Substitutions at a Nanobody Interface with an Alkalibacter CxxC Motif-Containing Protein

The target is a CxxC motif-containing protein from Alkalibacter, and the binder is a nanobody. The site poses a mixed chemical problem. A helix offers greasy Phe80 and Met83, acidic Asp81, and polar Ser84, Thr85, Asn87 and Ser88, while nearby strands add Thr55, Val56, Ala57 and His90. A binder must cover the greasy parts and still satisfy the polar ones. All structures and outcomes here are computed, not measured: each effect on binding was judged from how a structure prediction model rated the interface.

Target sequence: MGEIKKYTCVVCPKGCSLLVEKTKDEIIVTGQKCPRGVVYGKTEMTDPRRVITSTVAVAGGKEPITSVKTTAGVPKAQIFDVMSTINSVHLKSPCKRGDVIIKNINGTGADLVVTRSC
Starting nanobody sequence: EVQLVESGGGLVQAGESLRLSCAASGSIGSNRTLGWYRQPPGKQREGVAAILLNDRLMYAESVKGRFAISKANAKNTVYLQMNSLRPEDTAVYYCKVVINGVQYWGQGTQVTVSS

Here is the predicted structure of the unmutated complex.
Amino acid sequence: MGEIKKYTCVVCPKGCSLLVEKTKDEIIVTGQKCPRGVVYGKTEMTDPRRVITSTVAVAGGKEPITSVKTTAGVPKAQIFDVMSTINSVHLKSPCKRGDVIIKNINGTGADLVVTRSC
Amino acid sequence: EVQLVESGGGLVQAGESLRLSCAASGSIGSNRTLGWYRQPPGKQREGVAAILLNDRLMYAESVKGRFAISKANAKNTVYLQMNSLRPEDTAVYYCKVVINGVQYWGQGTQVTVSS
């Protein structure tokens, strides 16, 4: 018929098990207990996004690394490229939680920020 | 400035192997990501393999177990060993170096895998 995938809806505490079917004409979501599950299922099928948490190198600090994250979800298809950029970063101490390291990383609309002062 | 030159591409039959090389000019140091990307005909460029911080390796799912990325620091060179090649691996392969967020790309080398 079409492409079928299963997702666990994380919009509310119910954690509905969704079946999402994509045909050439439409995307059909079943298993939801509210309309938000339909939106969630369609988004996961068409534009999956993930917040990335990782580490970067630090010079001159207490530890040789610190933690970082993206401020918003990046497209799943761009995670390889975003990870490559993150792993190329070398910060100098001092650094403060909330510091923006890279604005609009890889054109994703998300920023890379420090999550632990260094 | 960093310049990258790929070599080792060519025409091979399915099941055969190729080794790509990427020679870097200039200083790339140790605080960088080394990678290979490919652009199949009519498709968007996609990541293939990378050497990340602390020499951690990252591979696209489609190439795991068949491709191996490596480096020779003394030669300032990155390699991609491609085994068990399939027609789906046909693409222009690009070397990429990322230094503190700045991307450097090679010109690309054609790999064609015939059945």

Residues are numbered sequentially along each chain. In the starting model, the binder's three CDR loops and framework Tyr37 met the target. Tyr37 packed on Phe80 and hydrogen-bonded to Asp81, and CDR2 Met58 lay against Phe80 and Met83.

The first mutant carried T33V, in CDR1. The binder's Thr33 packed on the target's Ser84, and its side chain hydrogen-bonded to the backbone of Ser84 and Ser88. The mutant came out behind in the prediction, so the starting design stayed in place. Val33 packed on Ser84, Asn87 and Ser88 but made no hydrogen bond, probably because its side chain is nonpolar.

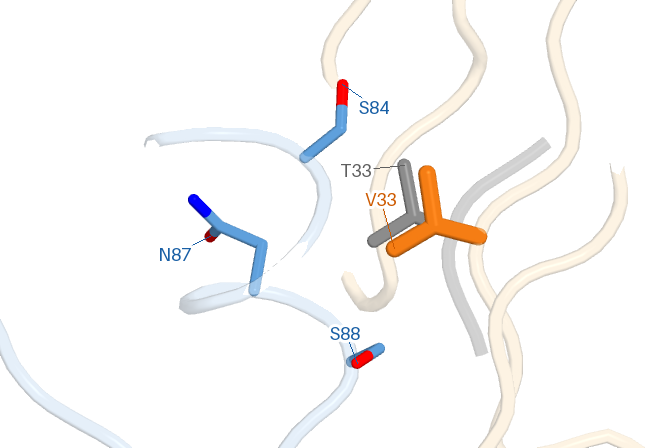
T33V, with the old side chain in gray, the new one in orange and the target's Ser84, Asn87 and Ser88 in blue. These views use one predicted model apiece and draw its polar contacts as dashes; the text follows the consensus of the predictions, so the two can differ.

Next came Q103L, in CDR3, where the binder's Gln103 only grazed the target's Thr85 and Asn106. This mutant was predicted to bind far more weakly and was dropped. The model gave no reliable placement for Leu103. A greasy side chain may suit these polar neighbors poorly, but such slight contacts do not explain so large a loss.

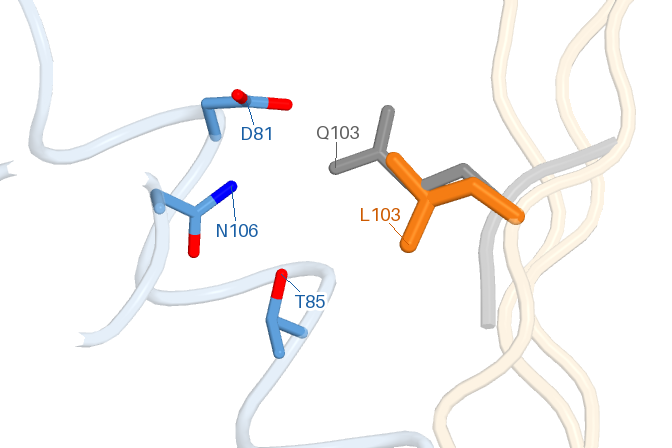
Q103L laid onto the earlier design's pose, with the target's Asp81, Thr85 and Asn106.

The L53R mutant changed CDR2. The binder's Leu53 packed on the target's Val56 and Asn87, and its backbone hydrogen-bonded to Asn87. The mutant came out ahead in the prediction and became the best design so far. The side chain of Arg53 hydrogen-bonded to Thr55, including its backbone, and to Asn87, while still packing on Val56. A long, polar side chain plausibly suits this mixed patch better than a purely greasy one, even though Thr33 lost its bond to Ser88.

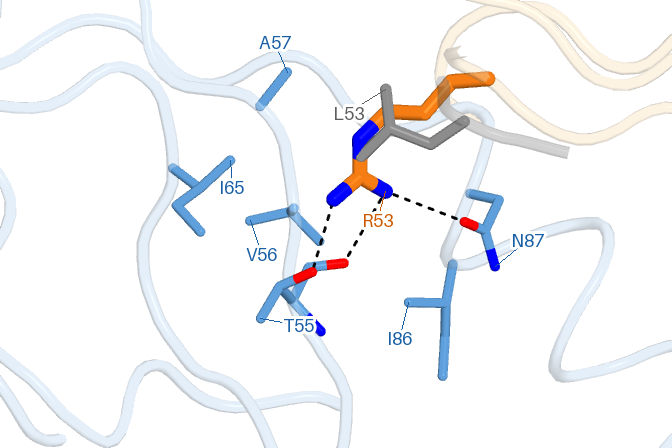
L53R, with the target's Thr55, Val56, Ala57, Ile65, Ile86 and Asn87.

With Arg53 kept, V98I was tried in CDR3, where the binder's Val98 packed on the target's Ser88. The prediction favored this mutant too, and Ile98 was carried forward. It packed on Ser84, Thr85 and Ser88, probably because the larger side chain covers more surface. That came despite two losses: the salt bridge from the binder's Lys96 to Asp81, and one of Asn100's hydrogen bonds to Ser88.

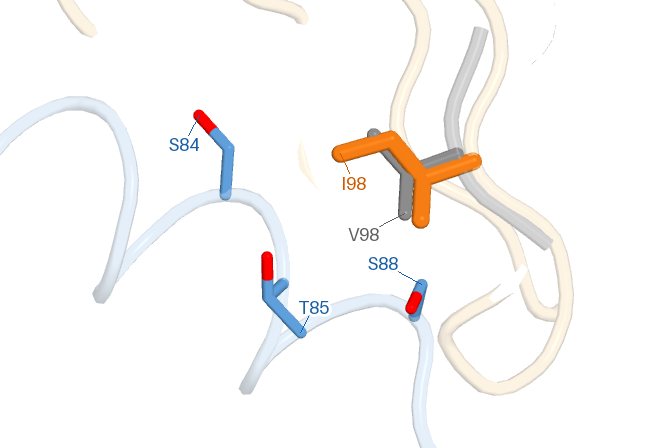
V98I, with the target's Ser84, Thr85 and Ser88.

A50G trimmed a CDR2 residue, the binder's Ala50, which packed on the target's Phe80. The mutant was predicted to bind more weakly than the best design so far, which stood. Gly50 hardly met Phe80, as might be expected once the small greasy side chain was gone. Arg53 also exchanged its hydrogen bond to Asn87 for packing.

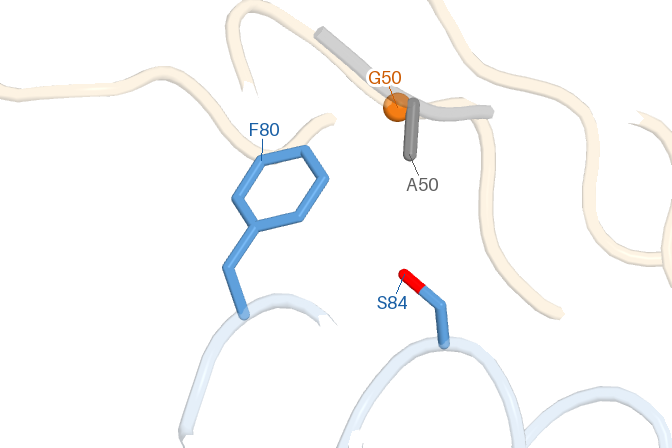
A50G, with the target's Phe80 and Ser84.

The next mutant, N31H/R32V, altered two CDR1 neighbors. The binder's Asn31 hydrogen-bonded to and packed on the target's His90, while Arg32 lay only at the fringe of Asn87 and Ser88. The prediction saw essentially no difference, and neither substitution was kept. His31 preserved both contacts with His90, and Val32 was as peripheral as Arg32, which may be why little changed.

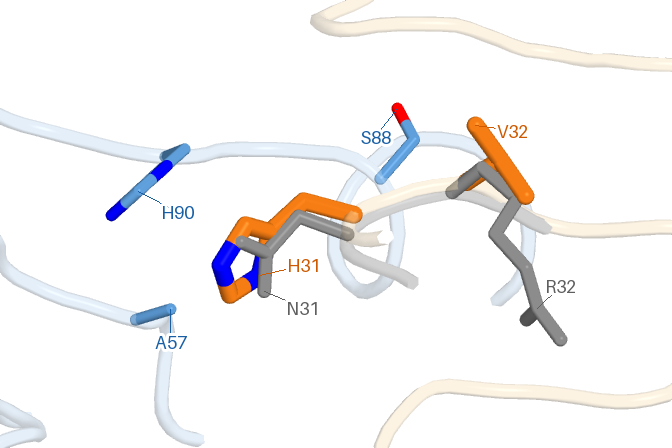
N31H/R32V, with the target's Ala57, Ser88 and His90.

L52R/N100A joined a CDR2 substitution to one in CDR3. The binder's Leu52 packed on the target's Asn87. Asn100 bonded backbone to backbone with Ser88, and its side chain hydrogen-bonded to the backbone of His90. This mutant fell far behind in the prediction and was set aside. With neither new residue reliably placed, the blame cannot be divided, though alanine's side chain could not replace asparagine's hydrogen bond.

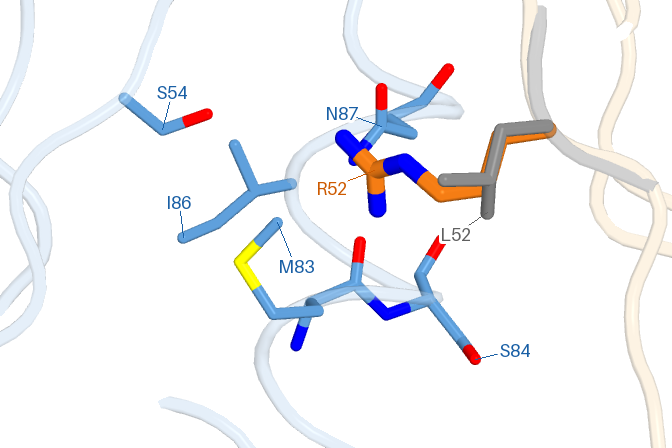
L52R laid onto the earlier design's pose, with the target's Ser54, Met83, Ser84, Ile86 and Asn87.

In L52Q/R53S, both substitutions fell in CDR2. The binder's Leu52 packed on the target's Asn87, and Arg53 held Thr55, Val56 and Asn87. The pair was predicted to bind far more weakly, so both original residues stayed. Gln52 packed on and hydrogen-bonded to Asn87, but Ser53 reached only the Asn87 backbone, probably because serine is so short. Regained bonds from Thr33 to Ser88 and Lys96 to Asp81 did not rescue the mutant.

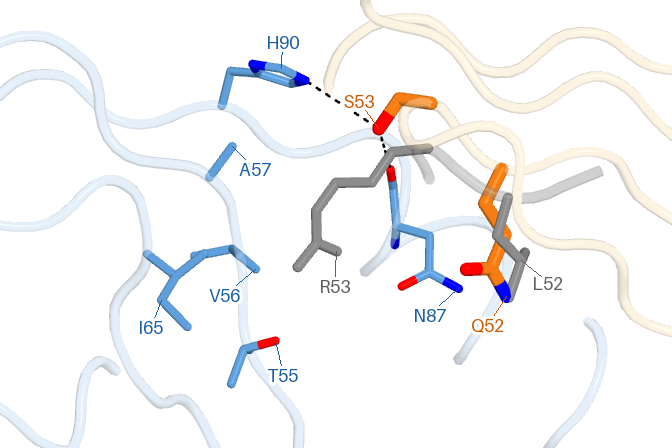
L52Q/R53S, with the target's Thr55, Val56, Ala57, Ile65, Asn87 and His90.

G101Y placed a large aromatic ring in CDR3, where the binder's Gly101 used its backbone to hydrogen-bond to the target's Ser88. The mutant came out behind in the prediction and was not adopted. Tyr101 kept that bond and added packing on Ile102, but Ile98 lost its packing on Thr85. The ring's bulk may have disturbed this neighboring contact.

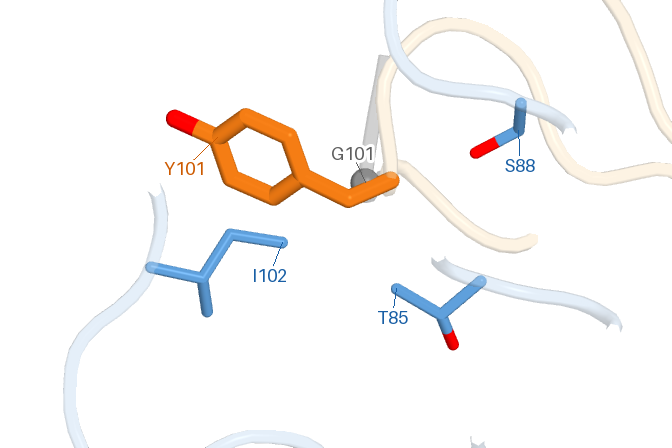
G101Y, with the target's Thr85, Ser88 and Ile102.

N31G/G101R changed CDR1 and CDR3 together. The binder's Asn31 packed on and hydrogen-bonded to the target's His90, and Gly101 made its backbone bond to Ser88. The mutant was predicted to bind much more weakly, leaving the best design so far unchanged. Gly31 scarcely met His90. Arg101 packed on Ile102 but lost the Ser88 bond, and Ile98 again lost Thr85. Missing side chain and added bulk may both have hurt, but their shares are unknown.

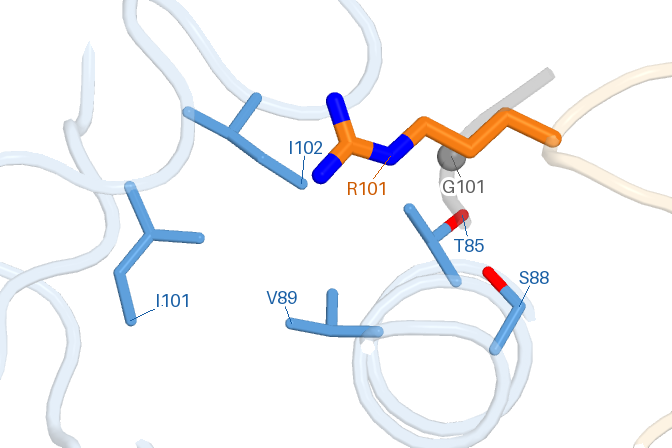
G101R, with the target's Thr85, Ser88, Val89, Ile101 and Ile102.

N100H/G101N altered adjacent CDR3 residues. The binder's Asn100 held the target's Ser88 and the backbone of His90, while Gly101 also bonded to Ser88 through its backbone. The prediction put this mutant far behind, and it was rejected. Neither new residue had a reliable placement. Both substitutions add size in a close-fitting stretch, which may matter, but the contacts cannot show which did the harm.

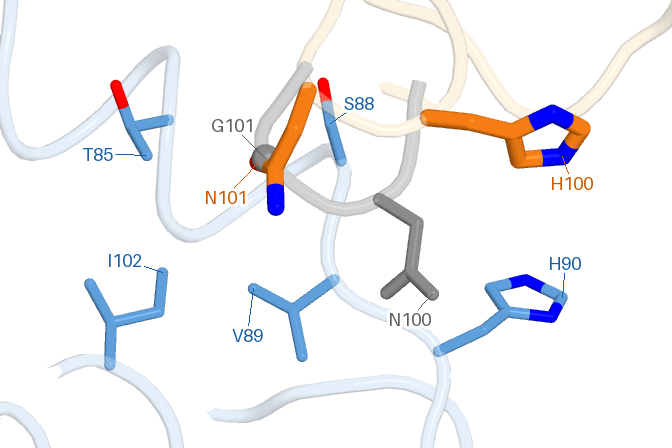
N100H/G101N, with the target's Thr85, Ser88, Val89, His90 and Ile102.

A50F returned to CDR2, where the binder's Ala50 packed on the target's Phe80. Predicted binding was much weaker, and Ala50 remained. Phe50 could not be placed reliably. Aromatic rings can pair well, but phenylalanine is far larger than alanine, so crowding is a reasonable suspicion.

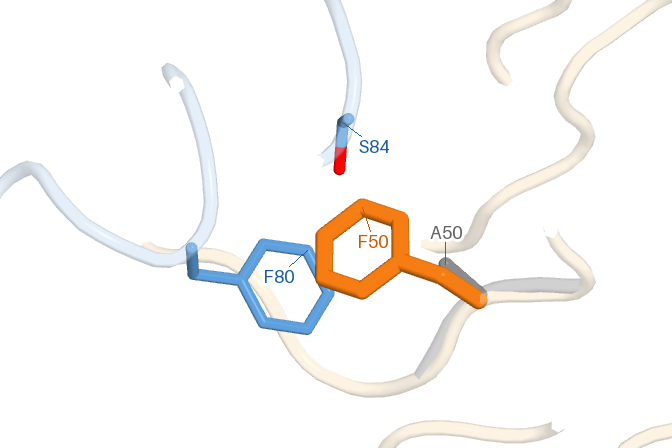
A50F laid onto the earlier design's pose, with the target's Phe80 and Ser84.

Y59E exchanged an aromatic residue for an acidic one in CDR2, where the binder's Tyr59 sat at the margin of the target's Phe80. The mutant was predicted to bind about as well as the best design so far, and the substitution was not retained. Glu59 made no lasting contact with the target, and there had been little contact to lose.

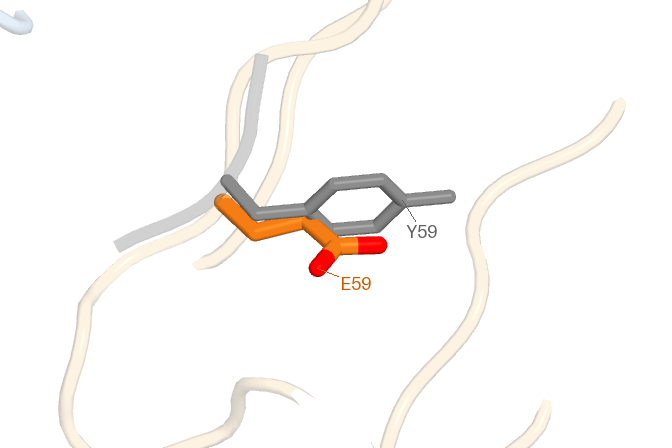
Y59E, with no target residue close enough to be drawn.

I98A revisited CDR3, where the binder's Ile98 packed on the target's Ser84, Thr85 and Ser88. The mutant was predicted to bind more weakly, so Ile98 stayed. Ala98 only brushed Ser84 and Ser88, presumably because it is too small. Lys96 regained its salt bridge to Asp81 and added a hydrogen bond to Ser84, yet these gains did not make up the difference.

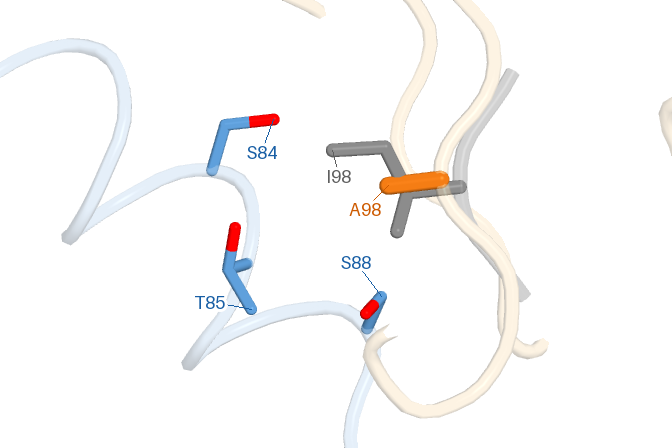
I98A, with the target's Ser84, Thr85 and Ser88.

N31H/G101A again paired CDR1 with CDR3. The binder's Asn31 packed on and hydrogen-bonded to the target's His90, and Gly101 bonded to Ser88 through its backbone. The mutant came out ahead in the prediction, and both substitutions were carried forward. His31 kept the packing but not the hydrogen bond, Ala101 kept the backbone bond, and Arg53 now packed on Asn87 instead of hydrogen-bonding to it. Alanine may be small enough to fit, but these contacts do not explain the gain, nor which substitution produced it.

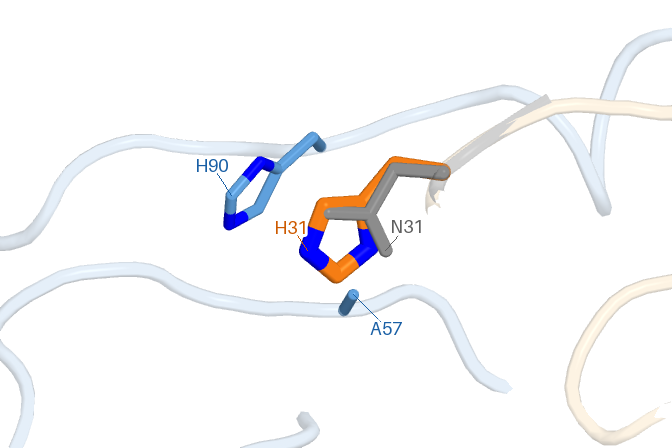
N31H, with the target's Ala57 and His90.

H31N/R53Q restored Asn31 and changed CDR2. The binder's His31 packed on the target's His90. Arg53 hydrogen-bonded to Thr55 and packed on Val56, Ala57 and Asn87. This mutant was predicted to bind more weakly and was not kept. Asn31 regained its bond to His90, and Thr33 its bond to Ser88. Gln53 hydrogen-bonded to the backbone of Ala57, Asn87 and Val89 but lost Thr55 and Val56, perhaps because it is shorter than arginine. The pairing leaves the cause unsettled.

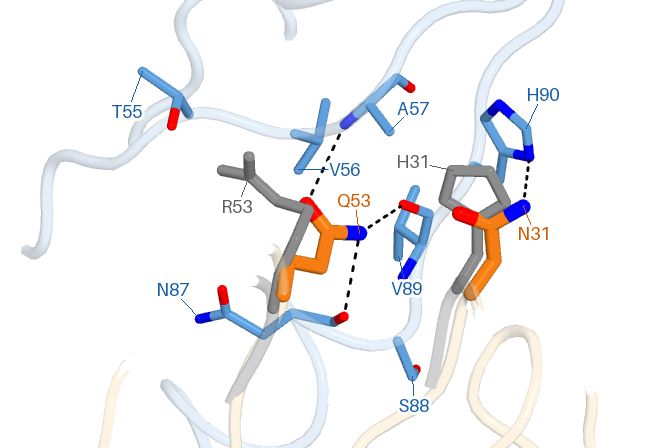
H31N/R53Q, with the target's Thr55, Val56, Ala57, Asn87, Ser88, Val89 and His90.

The overall best was therefore the N31H/G101A mutant, which also carried L53R and V98I. It was predicted to bind far more tightly than the starting design.

Final nanobody sequence: EVQLVESGGGLVQAGESLRLSCAASGSIGSHRTLGWYRQPPGKQREGVAAILRNDRLMYAESVKGRFAISKANAKNTVYLQMNSLRPEDTAVYYCKVIINAVQYWGQGTQVTVSS

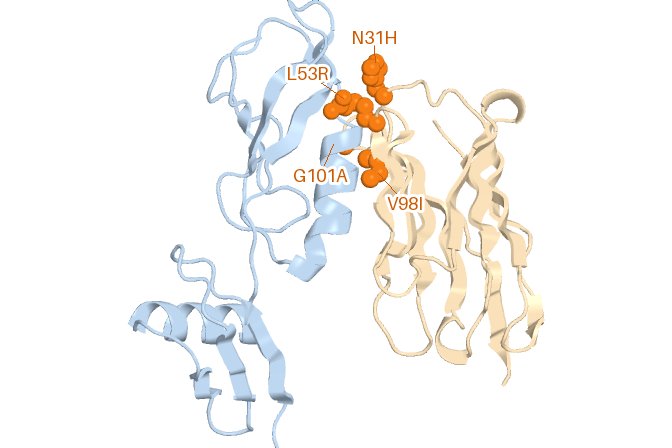
The whole final complex, with the target in pale blue, the binder in pale orange and the side chains that differ from the start as orange spheres.

For this target, the predictions favor a binder that matches each part of the mixed surface. Position 53 wants a long side chain that can hydrogen-bond to Thr55 while packing on Val56; arginine did better than leucine, and the serine and glutamine mutants, each with a second substitution, fell behind. Position 98 wants a greasy side chain of good size against Ser84 and Ser88: isoleucine outranked both valine and alanine. Position 50 favors alanine against Phe80, since glycine gave too little and phenylalanine was probably too much. Position 33 favors threonine, whose side chain can hydrogen-bond to the helix backbone.

Some advice is less certain. Position 101 appears to want a small residue that keeps its backbone bond to Ser88. Tyrosine did worse there alone, while alanine succeeded only alongside N31H. At position 31, asparagine and histidine both look workable beside His90. Asn100 and Leu52 are best left alone, though they were changed only in pairs. Gln103 is also worth keeping, for reasons the contacts do not reveal. Avoid trading these central contacts for a salt bridge to Asp81, which returned in two weaker mutants without rescuing either. Positions 32 and 59, at the edge, seem to matter little.